A binder for this site on ThsB, the TIR-like domain protein of the bacterial Thoeris defence system, faces a mixed chemical problem. Greasy side chains, charged groups and exposed backbone lie close together, and the binder must cover the first without leaving the others short of polar partners. Everything said here about structures and binding is computed, not measured.

Target sequence: MAAKKRVFISFDYDNDEGVKIMLAGQAKLPDSPFDFTDASVKEHLTGDWKDKVKRRMDNIDVVVVLCGTKTDKAAGVAAELTIAKEKNKEYFLLAAYSDKTCVKPTSASSSDKMYKWTWDNLKSLIGGGR

Starting binder, a helical chain of 83 residues: NKLVESLIPFIREALKGKPVKRQVKIMEQIYHVFKNNPDVMKTRLSDPSLSPRQLRRARRRALRIMRRMLRRLRRRLRRLRRR

Structure prediction before any mutation:
Amino acid sequence: MAAKKRVFISFDYDNDEGVKIMLAGQAKLPDSPFDFTDASVKEHLTGDWKDKVKRRMDNIDVVVVLCGTKTDKAAGVAAELTIAKEKNKEYFLLAAYSDKTCVKPTSASSSDKMYKWTWDNLKSLIGGGR
Amino acid sequence: NKLVESLIPFIREALKGKPVKRQVKIMEQIYHVFKNNPDVMKTRLSDPSLSPRQLRRARRRALRIMRRMLRRLRRRLRRLRRR
């Protein structure tokens, strides 16, 4: 049995907390490939906040970036993705909604694909199939 | 039904302790995602014995529970606002 991946969920705290809760709930499934380990908090983006995020990511195998309708305005998500890239963490972008236009954080590149949120995609992406 | 037995209690725990206004906002988002993204239904469906009909029934039951939770939260919020 493969070990479950430790996941950090980066999300727009003010607008997408309900979506984050649904994704974290998927970790409760018996066949889940991941444990929900950590997630965005309401950020201050001052002081030692970035160093704290770096230390929290030491316990993380993959960062899931939830992309909602205002994620391009979520400075905390942009910073968390930048830190993930600096630490060479595996990450992927996941569309929070199927019926709305979802946007990438400002720190994403044009080559960062935003994947549809399905159980099959999530299992593949957690396992590295990207 | 693992959807009702695991996901609903997890949602209740995640809302616990937040201001009622915040709980309403979160629950509206949860209901929206669940209603409009049928593949999220599969997040609890690791039970291969369920037929497509049984899956639809489980989804409808979960939606009814979530709608009831939302209605109760909205009622609490209106009472707190005294309007």

Each design mutates the template, the best binder so far, and is compared with it. Mutated residues are always the binder's, and the residues they touch are the target's.

## Design 1: positions 33, 34, 39

Val33 to Met, Phe34 to Ile and Asp39 to Phe come first. Val33 touches the target's Val19, Tyr97 and Trp117, Phe34 its Met22, and Asp39 its Thr118. Do these mutations strengthen, weaken or preserve binding?

Prediction: They weaken it. Ile34 keeps Met22, but Met33 trades Tyr97 for Met22, and Phe39 finds no lasting partner. The binder's Asn36 also loses its contacts, so the end of helix 2 probably sits less well.

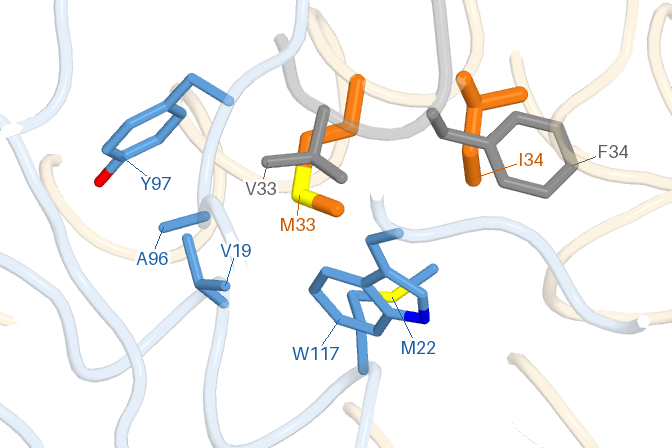
Val33 to Met and Phe34 to Ile near the target's Met22, Tyr97 and Trp117, with old side chains gray, new ones orange and target residues blue. The close-ups each come from a single predicted structure, whose polar contacts are dashed; the text follows the consensus of the predictions, so the two can differ.

## Design 2: positions 18, 26, 30

Lys18 forms a salt bridge with the target's Glu17, Ile26 rests against Glu17, and Ile30 covers Gly18, Ile21 and Met22. Are Lys18 to Glu, Ile26 to Trp and Ile30 to Phe an improvement?

Prediction: No, a large regression. Both rings make contact, and Trp26 hydrogen-bonds to Glu17, but the binder's salt bridges from positions 18 and 22 vanish. Reversed charge, crowding or both may be responsible.

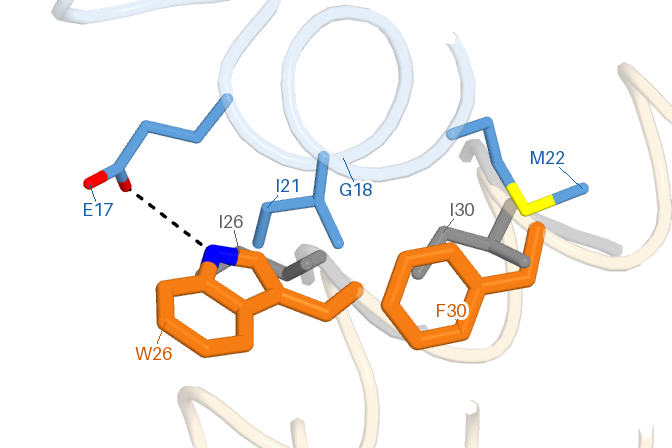
Ile26 to Trp and Ile30 to Phe beside the target's Glu17, Gly18, Ile21 and Met22.

## Design 3: positions 10, 32, 40, 43

Phe10 spans the target's Ile21, Ala24, Gly25 and Lys28. His32 meets Tyr97, Asp99 and Lys100, Val40 touches Trp117, and Thr43 grazes Gln26, Leu29 and Trp119. Do Phe10 to Val, His32 to Gln, Val40 to Met and Thr43 to Ser help, or are they a liability?

Prediction: Neither; they are about neutral, and the template stays. Val10 covers less and Gln32 disengages, while Met40 adds backbone hydrogen bonds with Gln26 and Trp119, and Ser43 bonds to Asp120. Gains plausibly offset losses.

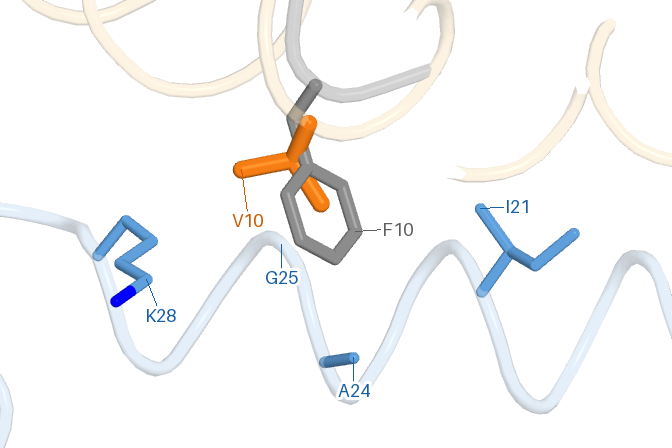
Phe10 to Val facing the target's Ile21, Ala24, Gly25 and Lys28.

## Design 4: positions 6, 40, 44

Ser6 has no regular partner, Val40 touches the target's Trp117, and Arg44 lies against Leu29. True or false: with Ser6 to Glu, Val40 to Leu and Arg44 to Tyr, the binder no longer binds as well as the template.

Prediction: False; it binds better and becomes the template. Leu40 reaches Met22 and Gln26 as well as Trp117. Tyr44 lies over Met22, Gly25 and Gln26 and hydrogen-bonds to the backbone of Met22 and Gln26, while Glu6 only brushes Lys28. Fuller coverage by helix 3 probably explains the gain.

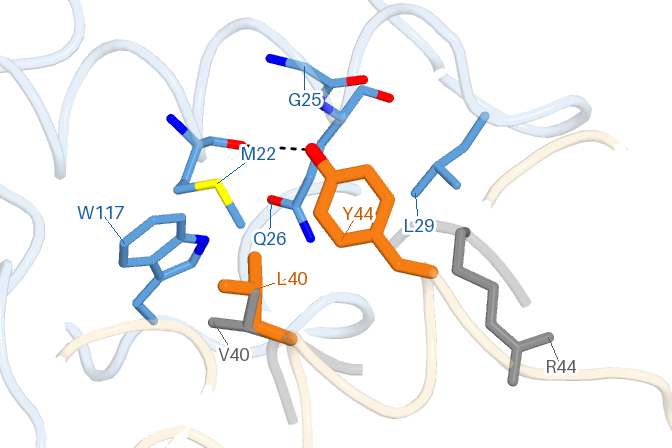
Arg44 to Tyr and Val40 to Leu around the target's Met22, Gln26 and Trp117.

## Design 5: positions 10, 76

Phe10 lies along the target helix from Ile21 to Lys28, and Arg76 makes no steady contact. Do Phe10 to Tyr and Arg76 to Glu give a stronger binder?

Prediction: Yes, stronger, and both carry forward. Tyr10 keeps most of the ring's packing and adds hydrogen bonds to the backbone of Ile21 and Gly25. The binder's Ile11 also reaches Met22. Glu76 stays unengaged, making the new hydroxyl the likelier cause.

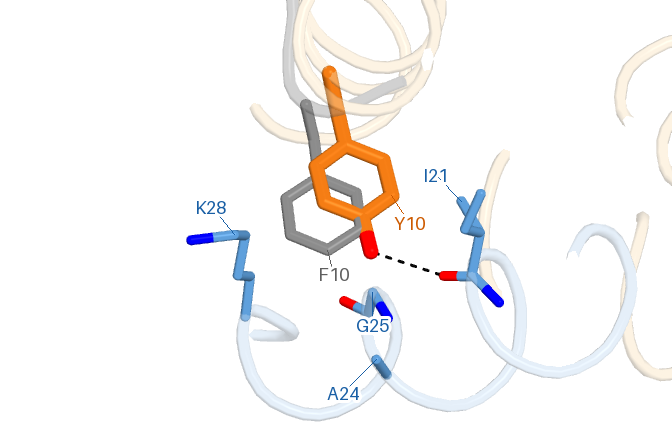
Phe10 to Tyr against the target's Ile21, Gly25 and Lys28.

## Design 6: positions 3, 10, 29

Leu3 has no steady partner, Tyr10 bonds to the target's Ile21 and Gly25, and Gln29 to the backbone of Asn15, Glu17 and Gly18. What is your best estimate for Leu3 to Met, Tyr10 to Glu and Gln29 to Thr?

Prediction: Binding weakens. Met3 grazes Leu29, Thr29 exchanges the hydrogen bonds for packing on Gly18 and Tyr97, and Glu10 retains only Lys28. The binder's Leu7 and Ile11 leave Met22, suggesting that helix 1 loosens without its ring.

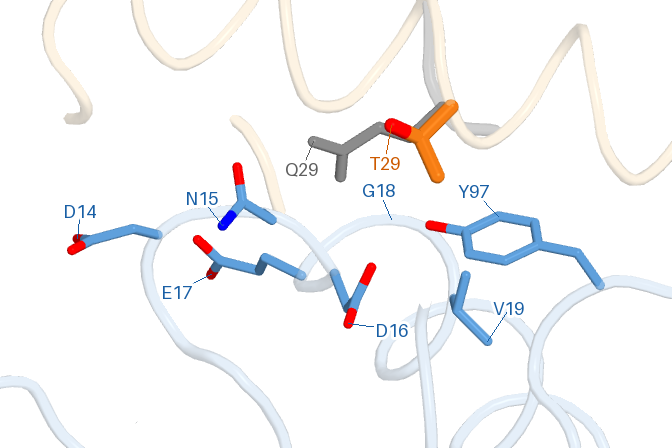
Gln29 to Thr near the target's Asn15, Gly18 and Tyr97.

## Design 7: positions 14, 44

Ala14 touches the target's Ile21, and Tyr44 covers Met22, Gly25 and Gln26. Do Ala14 to Thr and Tyr44 to His represent an improvement?

Prediction: No, a regression. Thr14 still touches Ile21, but His44 loses Met22 and the backbone hydrogen bonds. The shorter side chain probably cannot reach as far, though threonine's bulk may also contribute.

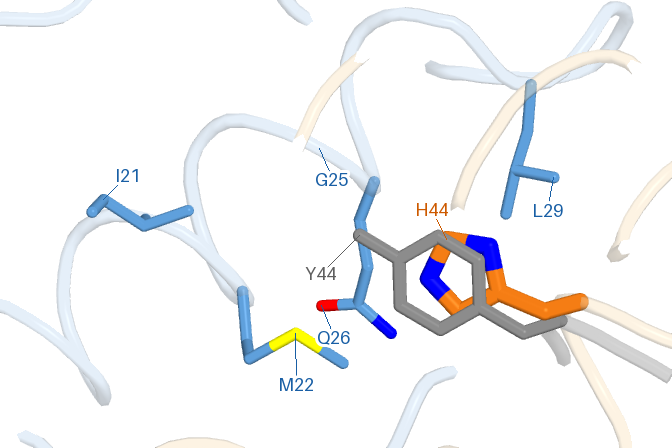
Tyr44 to His beside the target's Met22, Gly25 and Gln26.

## Design 8: positions 39, 44

Asp39 touches the target's Thr118 and bonds to the backbone of Trp119, while Tyr44 bonds to that of Met22 and Gln26. Are Asp39 to Asn and Tyr44 to Gln a benefit or a liability?

Prediction: A liability. Asn39 only skims Lys116 and Thr118. Gln44 keeps the bond to Met22 but none of the packing, which suggests that polarity alone cannot replace the ring.

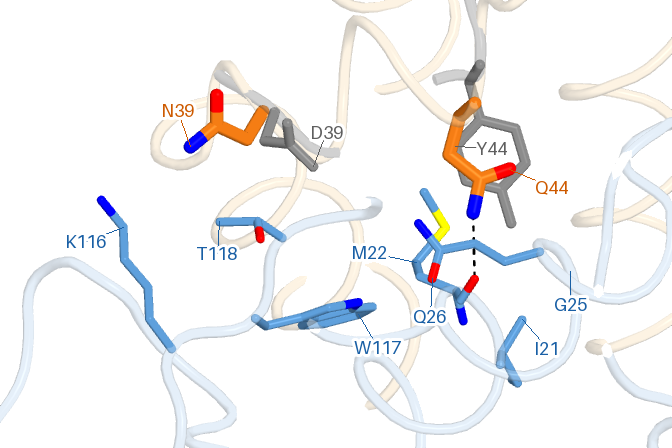
Tyr44 to Gln and Asp39 to Asn with the target's Met22, Gln26 and Thr118.

## Design 9: positions 18, 39

Lys18 pairs with the target's Glu17, and Asp39 meets Thr118 and Trp119. True or false: after Lys18 to Glu and Asp39 to Arg, the binder falls short of the template.

Prediction: True, it binds far less well. Glu18 puts a negative charge beside Glu17, and Arg39 holds no steady contact. Repulsion probably compounds the lost backbone hydrogen bond to Trp119.

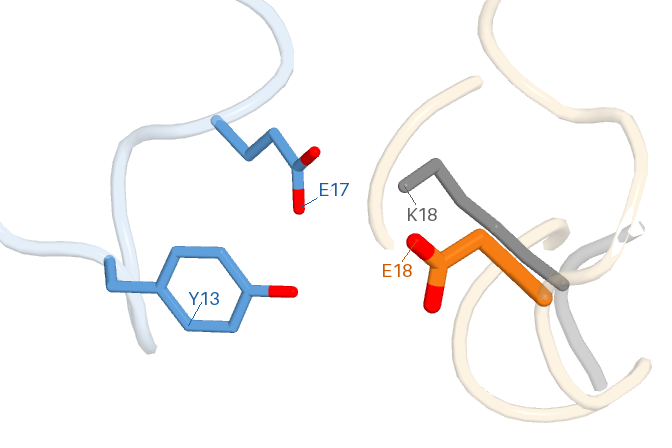
Lys18 to Glu near the target's Tyr13 and Glu17.

## Design 10: positions 25, 26, 29, 44

Lys25 bonds to the backbone of the target's Asp14, Ile26 and Gln29 contact Glu17, and Tyr44 covers Met22 and Gln26. Do Lys25 to Glu, Ile26 to Trp, Gln29 to His and Tyr44 to His make a stronger binder?

Prediction: No, far weaker. No reliable arrangement of the complex emerges, so new contacts cannot be read. Added acid and bulk beside an acidic stretch of the target are plausible causes.

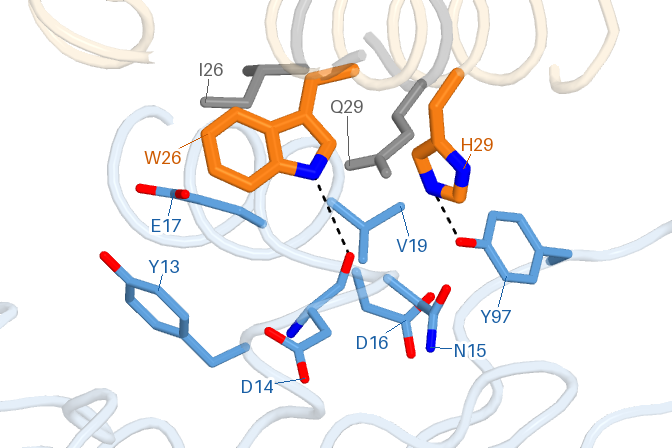
Gln29 to His and Ile26 to Trp near the target's Asp14, Asn15 and Glu17.

## Design 11: positions 3, 14

Leu3 has no lasting contact, and Ala14 sits against the target's Ile21. Would you expect Leu3 to Val and Ala14 to Leu to strengthen, weaken or preserve binding?

Prediction: They weaken it greatly. Val3 remains unengaged and Leu14 still touches Ile21, while the binder's Ile11 loses Met22. These contacts hardly explain so large a drop; leucine may be too big for the gap.

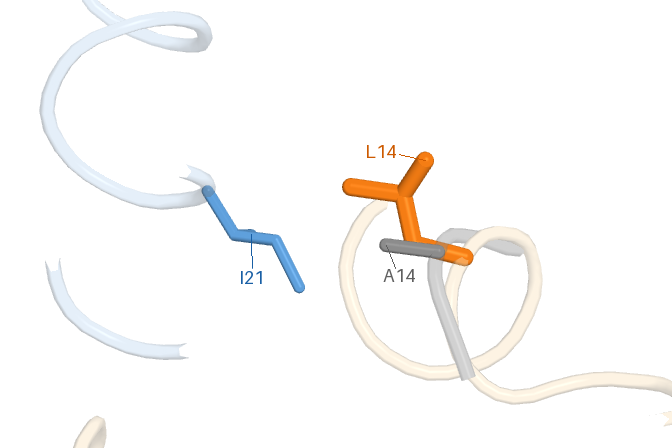
Ala14 to Leu against the target's Ile21.

## Design 12: positions 3, 26, 39, 40

Leu3 is unengaged, Ile26 touches the target's Glu17, Asp39 meets Thr118 and Trp119, and Leu40 contacts Met22, Gln26 and Trp117. Are Leu3 to Glu, Ile26 to Val, Asp39 to Glu and Leu40 to Phe an improvement?

Prediction: No, a regression. Glu3 stays free and Val26 keeps Glu17, but Glu39 loses the bond to Trp119, and Phe40 loses Gln26. Side-chain length and shape seem to matter here even when charge or greasiness is conserved.

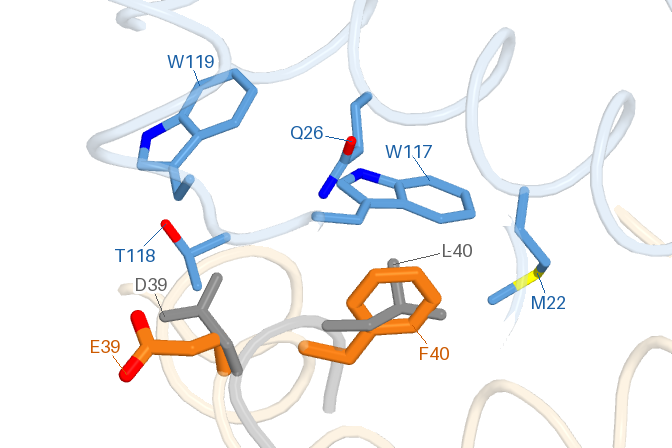
Leu40 to Phe and Asp39 to Glu near the target's Met22, Trp117 and Trp119.

## Design 13: positions 9, 29, 41, 59

Gln29 bonds to the backbone of the target's Asn15, Glu17 and Gly18, while Pro9, Met41 and Arg59 have no steady partners. Do Pro9 to Asn, Gln29 to Thr, Met41 to Gln and Arg59 to Thr improve binding, or harm it?

Prediction: They improve it, and all four enter the template. Only Thr29 touches the target, at Gly18 and Tyr97, and the binder's Lys25 gains a hydrogen bond to Asn15. Design 6 shows the same changes yet fares worse, so the credit is uncertain. Removing a proline may also steady helix 1.

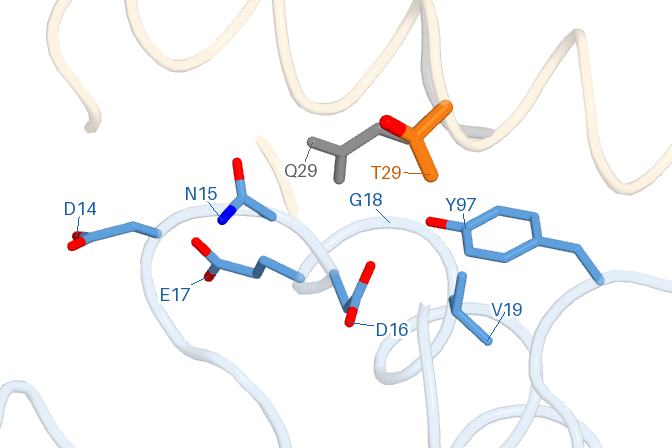
Gln29 to Thr among the target's Asn15, Glu17, Gly18 and Tyr97.

## Design 14: positions 14, 22

Ala14 touches the target's Ile21. Arg22 lies against Tyr13, bonds to its backbone and pairs with Glu17. True or false: with Ala14 to Leu and Arg22 to Val, the binder no longer matches the template.

Prediction: True, it binds far less well, with no dependable placement on the target. Valine offers neither arginine's charge nor its reach, but Leu14 is already suspect from design 11.

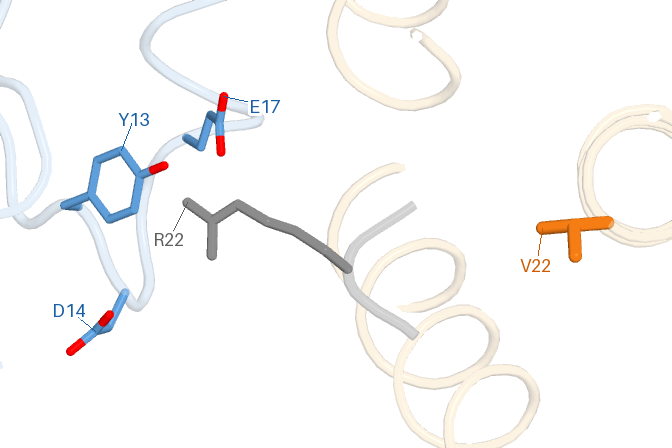
Arg22 to Val, overlaid on the template's pose, near the target's Tyr13 and Glu17.

## Design 15: positions 22, 30

Arg22 holds the target's Tyr13 and Glu17, and Ile30 covers Gly18 and Met22. Do Arg22 to Val and Ile30 to Leu yield a stronger binder?

Prediction: No, far weaker, and again the complex is unresolved. The mutation shared with design 14 points to Arg22 as an anchor, although it is never changed alone.

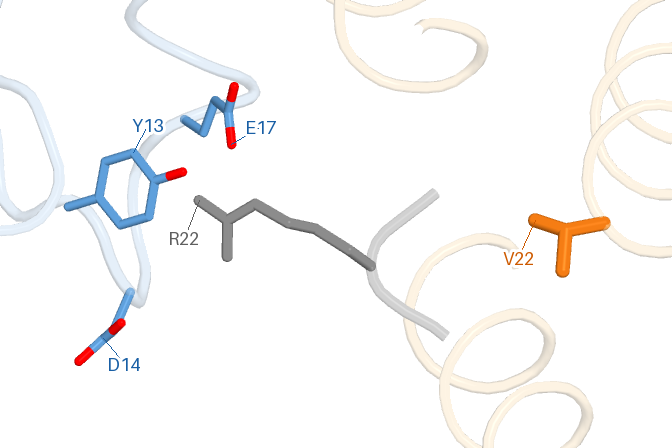
Arg22 to Val, superimposed on the template's pose, with the target's Tyr13, Asp14 and Glu17.

## Design 16: positions 11, 18, 25

Ile11 touches the target's Met22, Lys18 pairs with Glu17, and Lys25 bonds to Asp14 and Asn15. What do you estimate for Ile11 to Leu, Lys18 to Asn and Lys25 to Arg?

Prediction: Binding is roughly preserved, and the template stays. Leu11 grazes Ile21 and Met22, Arg25 keeps the backbone bond to Asp14, and Asn18 has no partner. This salt bridge looks dispensable, so Glu18 may hurt more through repulsion than through lost pairing.

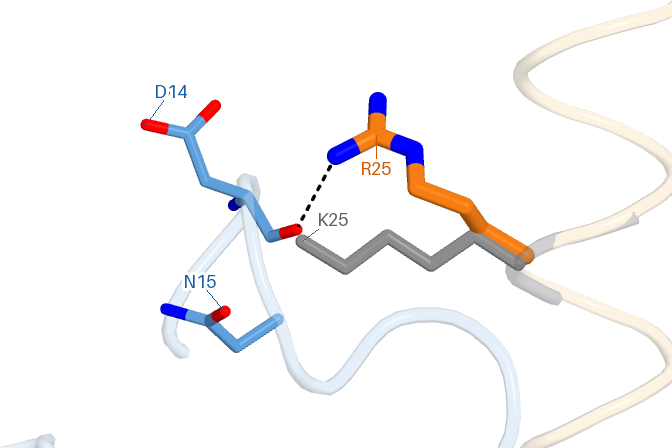
Lys25 to Arg beside the target's Asp14 and Asn15.

## Design 17: positions 5, 50, 51

Glu5 in helix 1 and the loop residues Leu50 and Ser51 have no steady target contacts. Are Glu5 to Asp, Leu50 to Val and Ser51 to Thr an improvement?

Prediction: No; binding is neither better nor worse, and the template stays. The replacements make no contacts either, as expected of mild changes outside the interface.

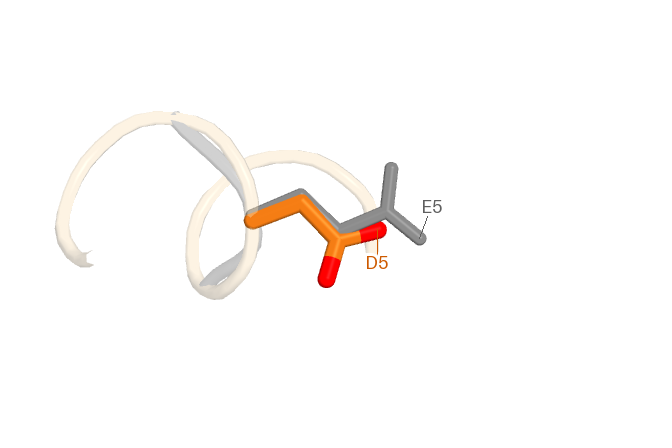
Glu5 to Asp, with no target residue close enough to draw.

## Design 18: positions 18, 30, 32, 44

Lys18 pairs with the target's Glu17, Ile30 and Tyr44 both touch Met22, and His32 meets Tyr97, Asp99 and Lys100. Do Lys18 to Arg, Ile30 to Val, His32 to Val and Tyr44 to Trp help, or are they a liability?

Prediction: A severe liability. The binder has no trustworthy position on the target, leaving the cause open. Tryptophan may fit poorly where tyrosine sits, and both valines shorten contacting side chains.

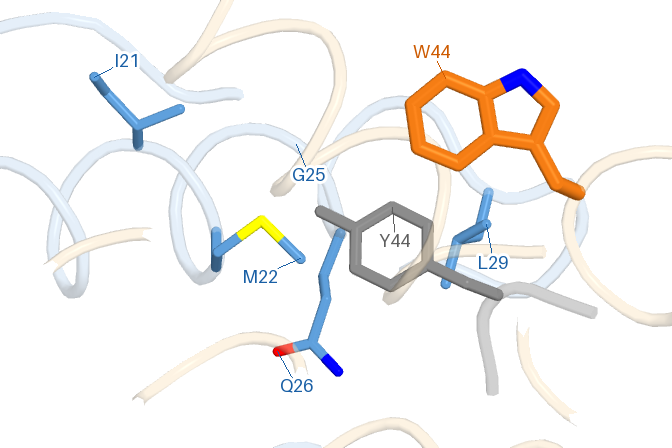
Tyr44 to Trp, overlaid on the template's pose, near the target's Met22, Gly25 and Gln26.

## What the target asks for

The best binder is design 13, which also carries the mutations of designs 4 and 5. Its modelled interface is confident, and it is predicted to bind far better than the start.

Final sequence: NKLVEELINYIREALKGKPVKRQVKIMETIYHVFKNNPDLQKTYLSDPSLSPRQLRRATRRALRIMRRMLRRLRRELRRLRRR

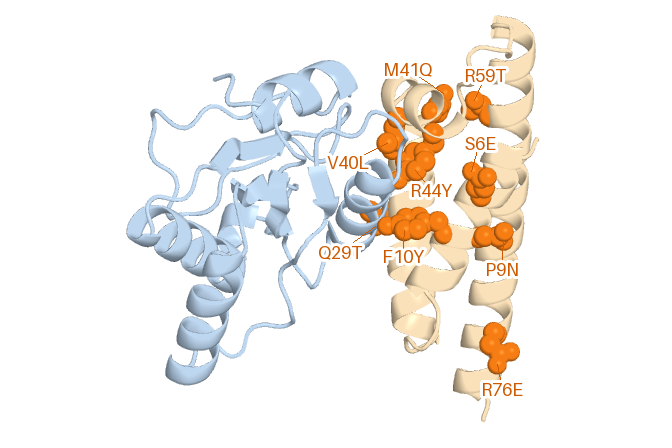
The final complex, with the target pale blue, the binder pale orange and side chains that differ from the start as orange spheres.

Because mutations come in groups, each position's role is an inference. The predictions favor tyrosines at binder positions 10 and 44, whose rings cover the target's Gly25 while hydrogen-bonding to nearby backbone. They favor aliphatic side chains at 7, 11, 30 and 40 around the target's Met22, and a small alanine at 14 against its Ile21.

At the acidic edge, the favored binder has Arg22 pairing with the target's Glu17, a basic residue at 25, and a positive or neutral one at 18. Its Thr29, His32 and Val33 meet the target's Tyr97, and its short Asp39 bonds to the backbone of the target's Trp119. The predictions disfavor designs that put acid at binder positions 18 or 25, add bulk at 14 or 26, or give up Arg22, Asp39 or Tyr44.